# Minibinder variants against an archaeal SWIM-type domain-containing protein

The target is a SWIM-type domain-containing protein from Archaea.

Target sequence: MTTEEFKRNKRKVFKRIKSEEELDESLEKSIIEAYGSRGKRAIEVVKSGRVRRDKKRWFVQGREKEYEIVESHCSCYDYVLNIATGKADVDMCYHALAKNIQELLDMQ

Starting binder sequence: GKEEEKRRLKRERIEGFRKFFKYIREVKRSYIEKGEKDLEPIDEFAKEVKRSMRELLEEVERQ

Modelled complex:
């Protein structure tokens, strides 16, 4: 997926999340199209209630530990190794993606 | 060889962490400009990122 194609897909996805009260099947497919397996995992995290907010702080339960998310940044190995370095074609690991999805759903 | 691969992996990880710390500094600067009085969350996040960096660099040495 090209950088411009990803940016276009991301804009459409997040615009829909802002306008909808829940993740329907069509929106889930769009998330997966933009983010791939990270999108699928993020949806699973949201649906299983693994995104937690404590005042201004956001946390996501991973496999072995809970990760704090700041904006779109995460301290997990996927973010450090693949996202921050630019090796991945997407801008968030699945923890950060899940938090940003949940945050928008909560604003409805 | 093995040593060359280790050096390459370390450089790649260090570059990723350099970018990551730049983002953290930018977020913290934005919070300060907005008048946020409680910077503990971003400071604690930075500590966690430093811990992750140590672990990942040590992992390369064990290979």
């Amino acid at each position: 997926m090209t950088t411009e194609e990803f940016k276009r897909n991301k804009r459409k996805v997040f615009k829909r999340i802002k306008s909808e009260e829940e993740l329907d099947e069509s929106l889930e497919k769009s998330i997966i199209e933009a983010y791939g397996s990270r999108g699928k995992r993020a949806i699973e995290v949201v649906k299983s209630g693994r995104v937690r907010r404590d005042k201004k702080r956001w946390f996501v339960q991973g496999r072995e530990k809970e990760y704090e998310i700041v904006e779109s940044h995460c301290s997990c190995y996927d973010y450090v190794l693949n996202i921050a370095t630019g090796k991945a074609d997407v801008d968030m690991c699945y923890h950060a993606l899940a938090k940003n999805i949940q945050e928008l759903l909560d604003m409805q | 060889g093995k040593e060359e691969e280790k050096r390459r992996l370390k450089r790649e990880r260090i570059e990723g962490f350099r970018k990551f710390f730049k983002y953290i500094r930018e977020v913290k600067r934005s919070y300060i400009e907005k008048g946020e009085k409680d910077l503990e969350p971003i400071d604690e996040f930075a500590k966690e990122v430093k811990r992750s960096m140590r672990e990942l660099l040590e992992e390369v040495e064990r290979q």

All structures and outcomes here are computed, not measured, with each effect judged at the predicted interface.

1. What does Phe45His do in the binder's second helix, given a starting design with no reliable pose to show what the phenylalanine touches? Predicted affinity decreases. The candidate, with its smaller, more polar ring, cannot be placed reliably either, so contacts offer no explanation.

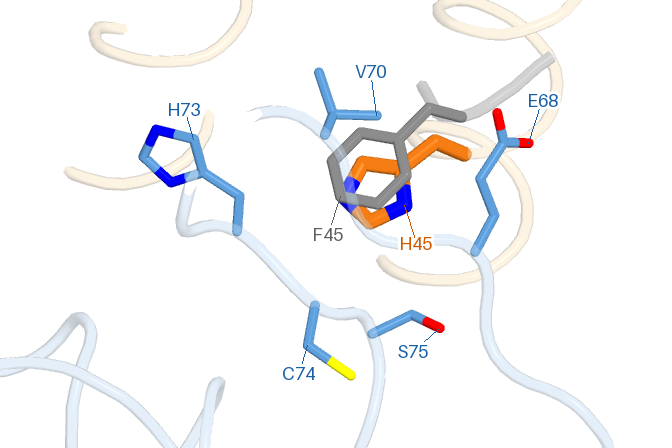
Phe45His with target Glu68, Val70 and His73, showing the old side chain in gray, the new in orange and target residues in blue. The close-ups each come from a single predicted structure, whose polar contacts are dashed; some don't hold up in repeat predictions, and the text doesn't count them.

2. Binder Tyr31, in the first helix, likewise has no assignable contacts. How does Tyr31His compare with the start? It is probably a poorer predicted binder. Histidine is shorter and lacks the hydroxyl, but the pose remains too uncertain to say whether that matters.

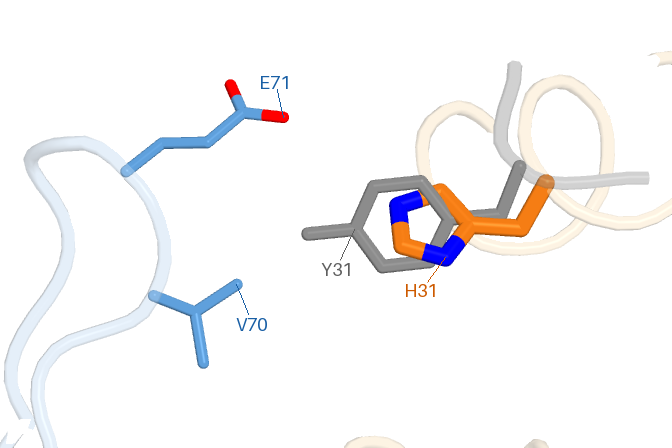
Tyr31His with target Val70 and Glu71.

3. Gly16Thr adds a side chain at a first-helix position with unknown partners. Which way does the prediction move? The candidate comes out behind, still without a dependable pose. Threonine's branched side chain may need more room than this position allows.

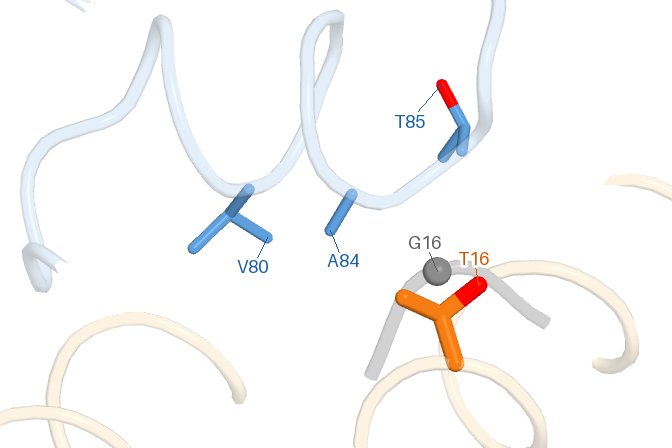
Gly16Thr with target Val80, Ala84 and Thr85.

4. What follows when Lys19Phe replaces a charged first-helix residue, its contacts undetermined, with an aromatic one? By the model, the candidate is less likely to bind. Its placement is doubtful too, leaving the cause open.

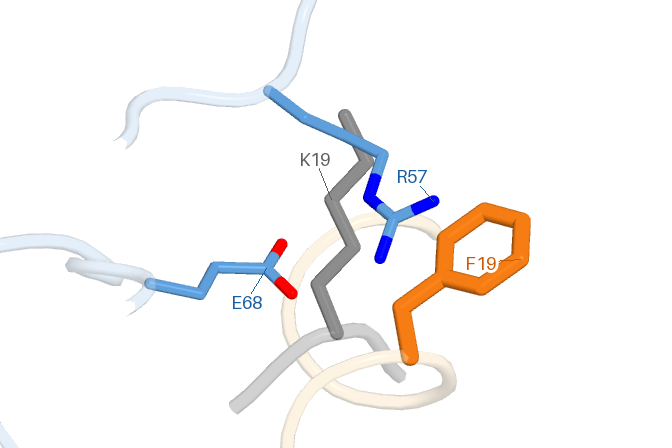
Lys19Phe with target Arg57 and Glu68, the old binder laid onto the new pose.

5. How does a larger ring, Lys19Trp, fare in place of the same lysine? Predicted affinity is about unchanged, and the start remains the current lead. The tryptophan grazes target Arg57, perhaps too lightly to add anything.

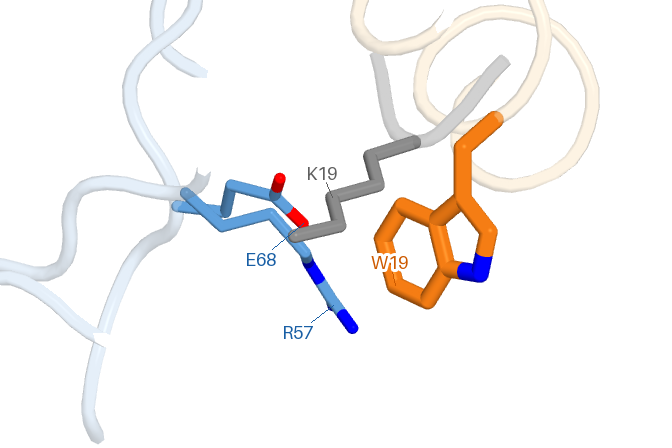
Lys19Trp with target Arg57 and Glu68, the old binder superimposed on the new pose.

6. Leu56Gln exchanges a second-helix leucine, whose partners are uncertain, for a polar amide. What is the effect? Predicted affinity increases, and this candidate becomes the current lead. Gln56 rests against target Tyr77. A slender side chain with a polar tip may suit this spot, since it can lie along a ring while remaining able to form hydrogen bonds.

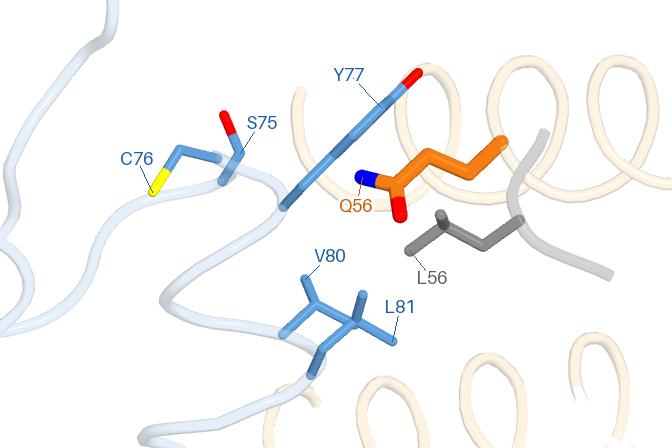
Leu56Gln with target Ser75, Cys76, Tyr77, Val80 and Leu81.

7. In the current lead, loop residue Asp38 makes only glancing contact with target Lys56. What does Asp38His do? The candidate falls far behind in the prediction and has no trustworthy pose. Losing a negative charge near the lysine is a plausible cause, because opposite charges attract even without close packing.

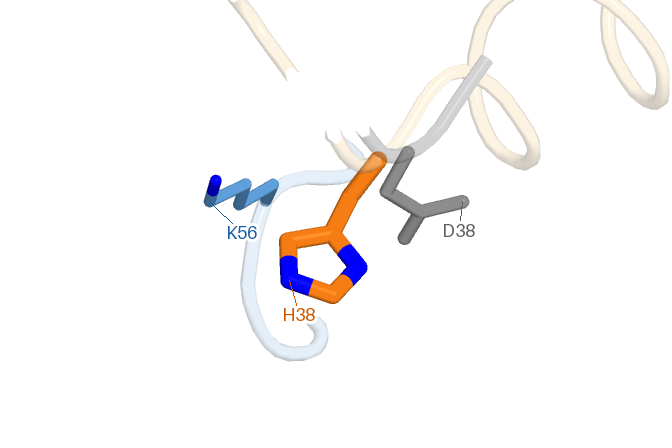
Asp38His with target Lys56.

8. Tyr23, in the binder's first helix, lies against target His73 and Ala84. Where does Tyr23Leu rank? It comes out about level in the prediction and is not kept. Leucine retains His73 but loses Ala84, while binder Phe45 picks up target Cys74, so the loss and gain may cancel.

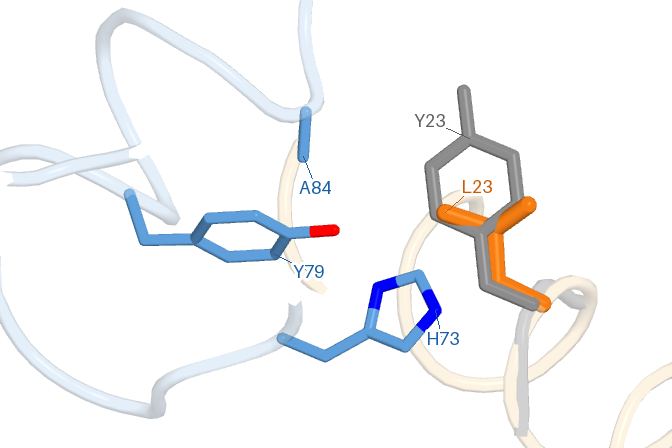
Tyr23Leu with target His73, Tyr79 and Ala84.

9. Binder Tyr31 now forms a hydrogen bond to target Glu71. How does Tyr31Asn, which offers a different hydrogen-bond donor, compare? It is a poorer predicted binder, with an uncertain placement. Asparagine may be too short to reach the glutamate, which could also apply to the earlier histidine.

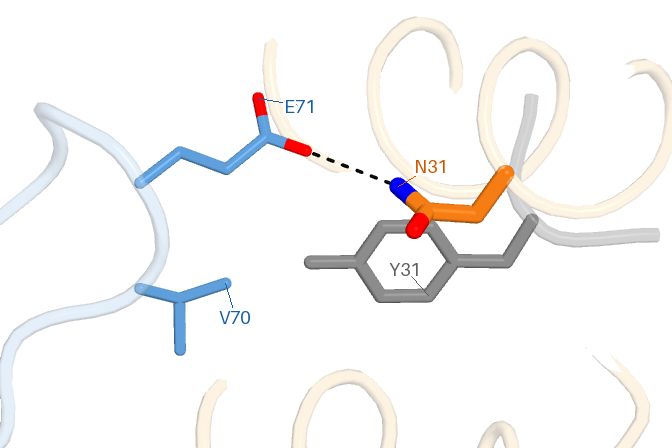
Tyr31Asn with target Val70 and Glu71.

10. The ring of binder Phe45 sits against target Glu68, Val70 and His73. What happens with Phe45Gln? Predicted affinity decreases sharply, and the model no longer settles on a pose. Together with the histidine result, this suggests that the patch prefers a large nonpolar side chain to a polar one.

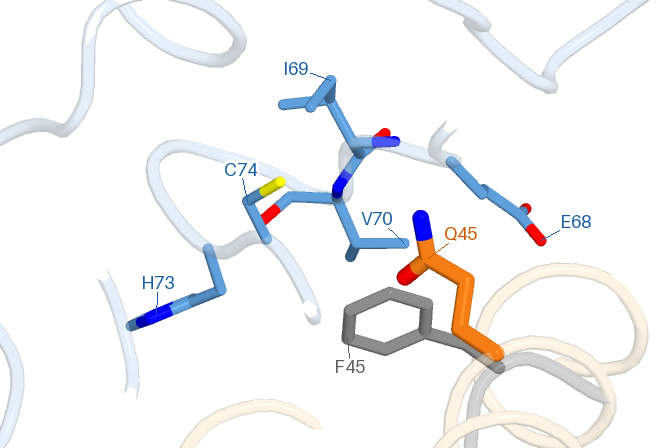
Phe45Gln laid onto the earlier design's pose, with target Glu68, Val70 and His73.

11. In the current lead, Lys19 leans on target Ala84 and donates a hydrogen bond to the backbone of target Thr85. Does Lys19His move the prediction? The candidate comes out behind and cannot be positioned with confidence. Histidine may lack lysine's flexible reach, though that is at most a partial explanation, since tryptophan is tolerated in the starting design.

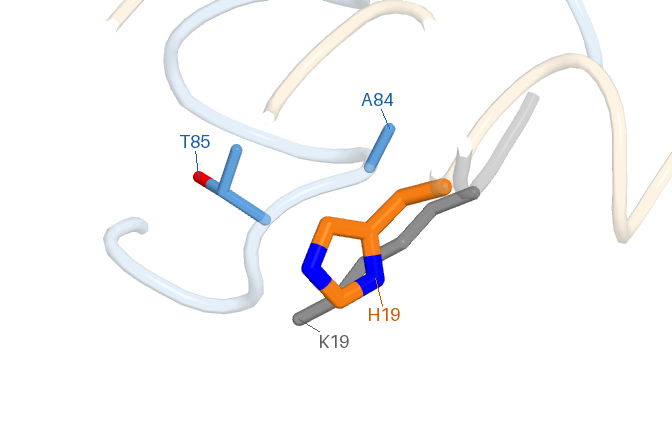
Lys19His with target Ala84 and Thr85.

12. Binder Gln56 touches target Tyr77. What comes of offering that ring an aromatic neighbor through Gln56Tyr? By the model, binding is far less likely, and the pose becomes unreliable. Tyrosine may be too bulky and rigid for a site that accommodates glutamine.

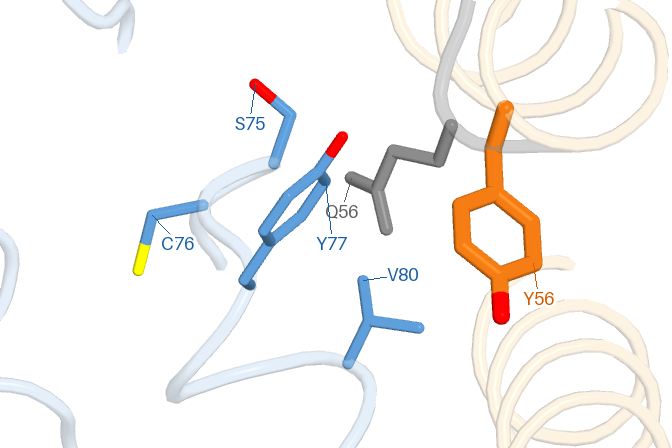
Gln56Tyr with target Ser75, Cys76, Tyr77 and Val80.

13. Phe20, in the binder's first helix, contacts target His73, Cys74, Ser75, Tyr79 and Val80. How does Phe20Leu fare? It is a far better predicted binder and becomes the current lead, retaining Gln56. Leucine keeps only His73, Ser75 and Tyr79. Elsewhere, binder Arg13, Tyr31 and Pro41 gain packing against target Tyr77, Glu71 and Lys56, respectively. Binder Lys19 loses its hydrogen bond to target Thr85, and binder Glu59 its packing against target Tyr77. The smaller nonpolar side chain may let the whole binder seat itself better.

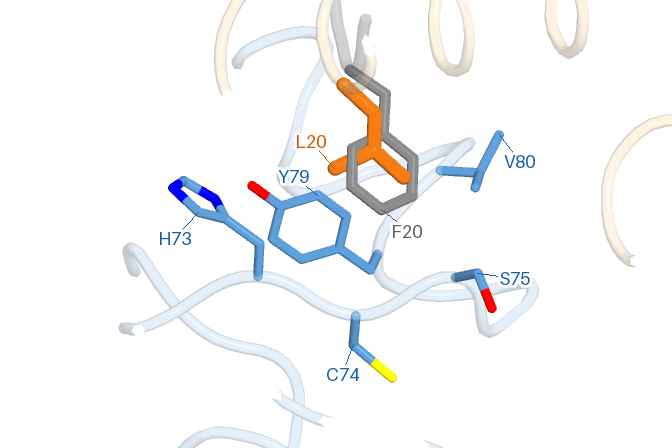
Phe20Leu with target His73, Cys74, Ser75, Tyr79 and Val80.

14. Arg13, in the binder's first helix, lies along target Tyr77 and Leu81. What does the shorter, uncharged Arg13Ile bring? The candidate comes out ahead in the prediction and takes over as the current lead. Isoleucine only brushes target Tyr77, Val80 and Leu81. However, binder Leu9 now meets Leu81, binder Glu59 returns to Tyr77, and binder Tyr23 forms a hydrogen bond to the backbone of target Ala84. Binder Phe45 loses target Cys74, and binder Glu48 loses a salt bridge with target Lys65. The benefit may come from these shifts, or from removing a charge beside a largely nonpolar patch.

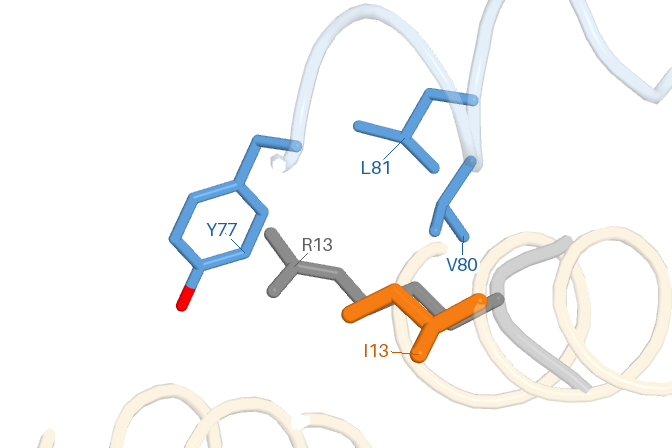
Arg13Ile with target Tyr77, Val80 and Leu81.

15. Pro41, in the binder's second helix, rests on target Lys56 and Arg57. What is the result of Pro41Tyr? Predicted affinity holds about steady, so proline stays. Tyrosine touches the same residues, binder Phe17 gains target Ser75, and the backbone of binder Lys37 forms a hydrogen bond to Lys56. Binder Glu36 loses its salt bridge with that lysine, possibly offsetting the gains.

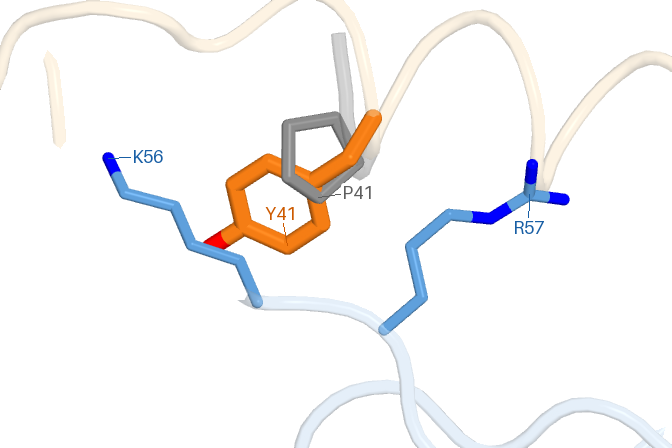
Pro41Tyr with target Lys56 and Arg57.

16. Glu15, in the binder's first helix, just reaches target Thr85. What does reversing its charge with Glu15Arg do? The candidate roughly ties in the prediction, and the change is not carried forward. Arginine packs more closely against Thr85 but brings a positive charge near target Lys87, while binder Tyr31 loses its packing against target Glu71. These effects may balance.

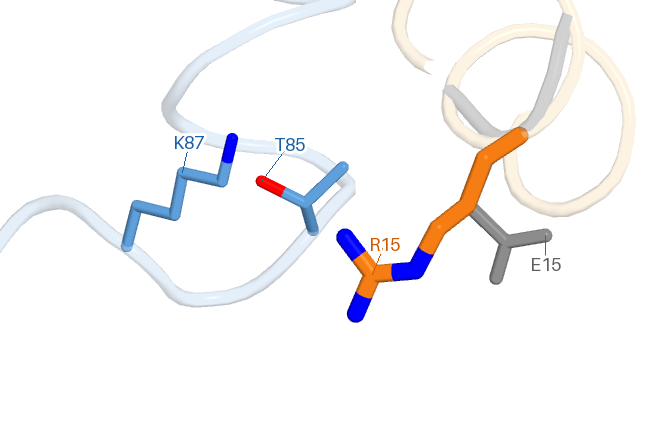
Glu15Arg with target Thr85 and Lys87.

The best design overall carries Arg13Ile + Phe20Leu + Leu56Gln. It is a far better predicted binder than the start, and its interface is modelled with confidence.

Final binder sequence: GKEEEKRRLKREIIEGFRKLFKYIREVKRSYIEKGEKDLEPIDEFAKEVKRSMREQLEEVERQ

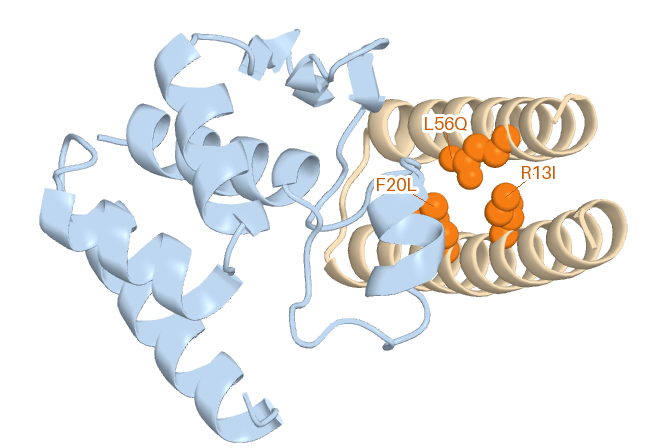
The final complex, with the target pale blue, the binder pale orange and side chains that differ from the start as orange spheres.

The predictions favor nonpolar side chains of suitable size around target His73: leucine rather than phenylalanine at binder position 20, and phenylalanine at 45. Beside the target helix bearing Tyr77, Val80 and Leu81, they favor isoleucine over arginine at binder position 13 and a slender, polar glutamine at 56. In the final model, that glutamine also forms a hydrogen bond to the backbone of target Ser75.

Around this center, the predictions favor keeping binder Tyr31 within reach of target Glu71, binder Lys19 against target Ala84 and Thr85, and the negative charge of binder Asp38, which ends in a salt bridge with target Lys56. Binder positions 15, 23 and 41 tolerate the alternatives tried. By the model, the choices to avoid are polar replacements at 45, a bulky ring at 56, loss of the acid at 38, shorter side chains at 31, threonine at 16, and phenylalanine or histidine at 19.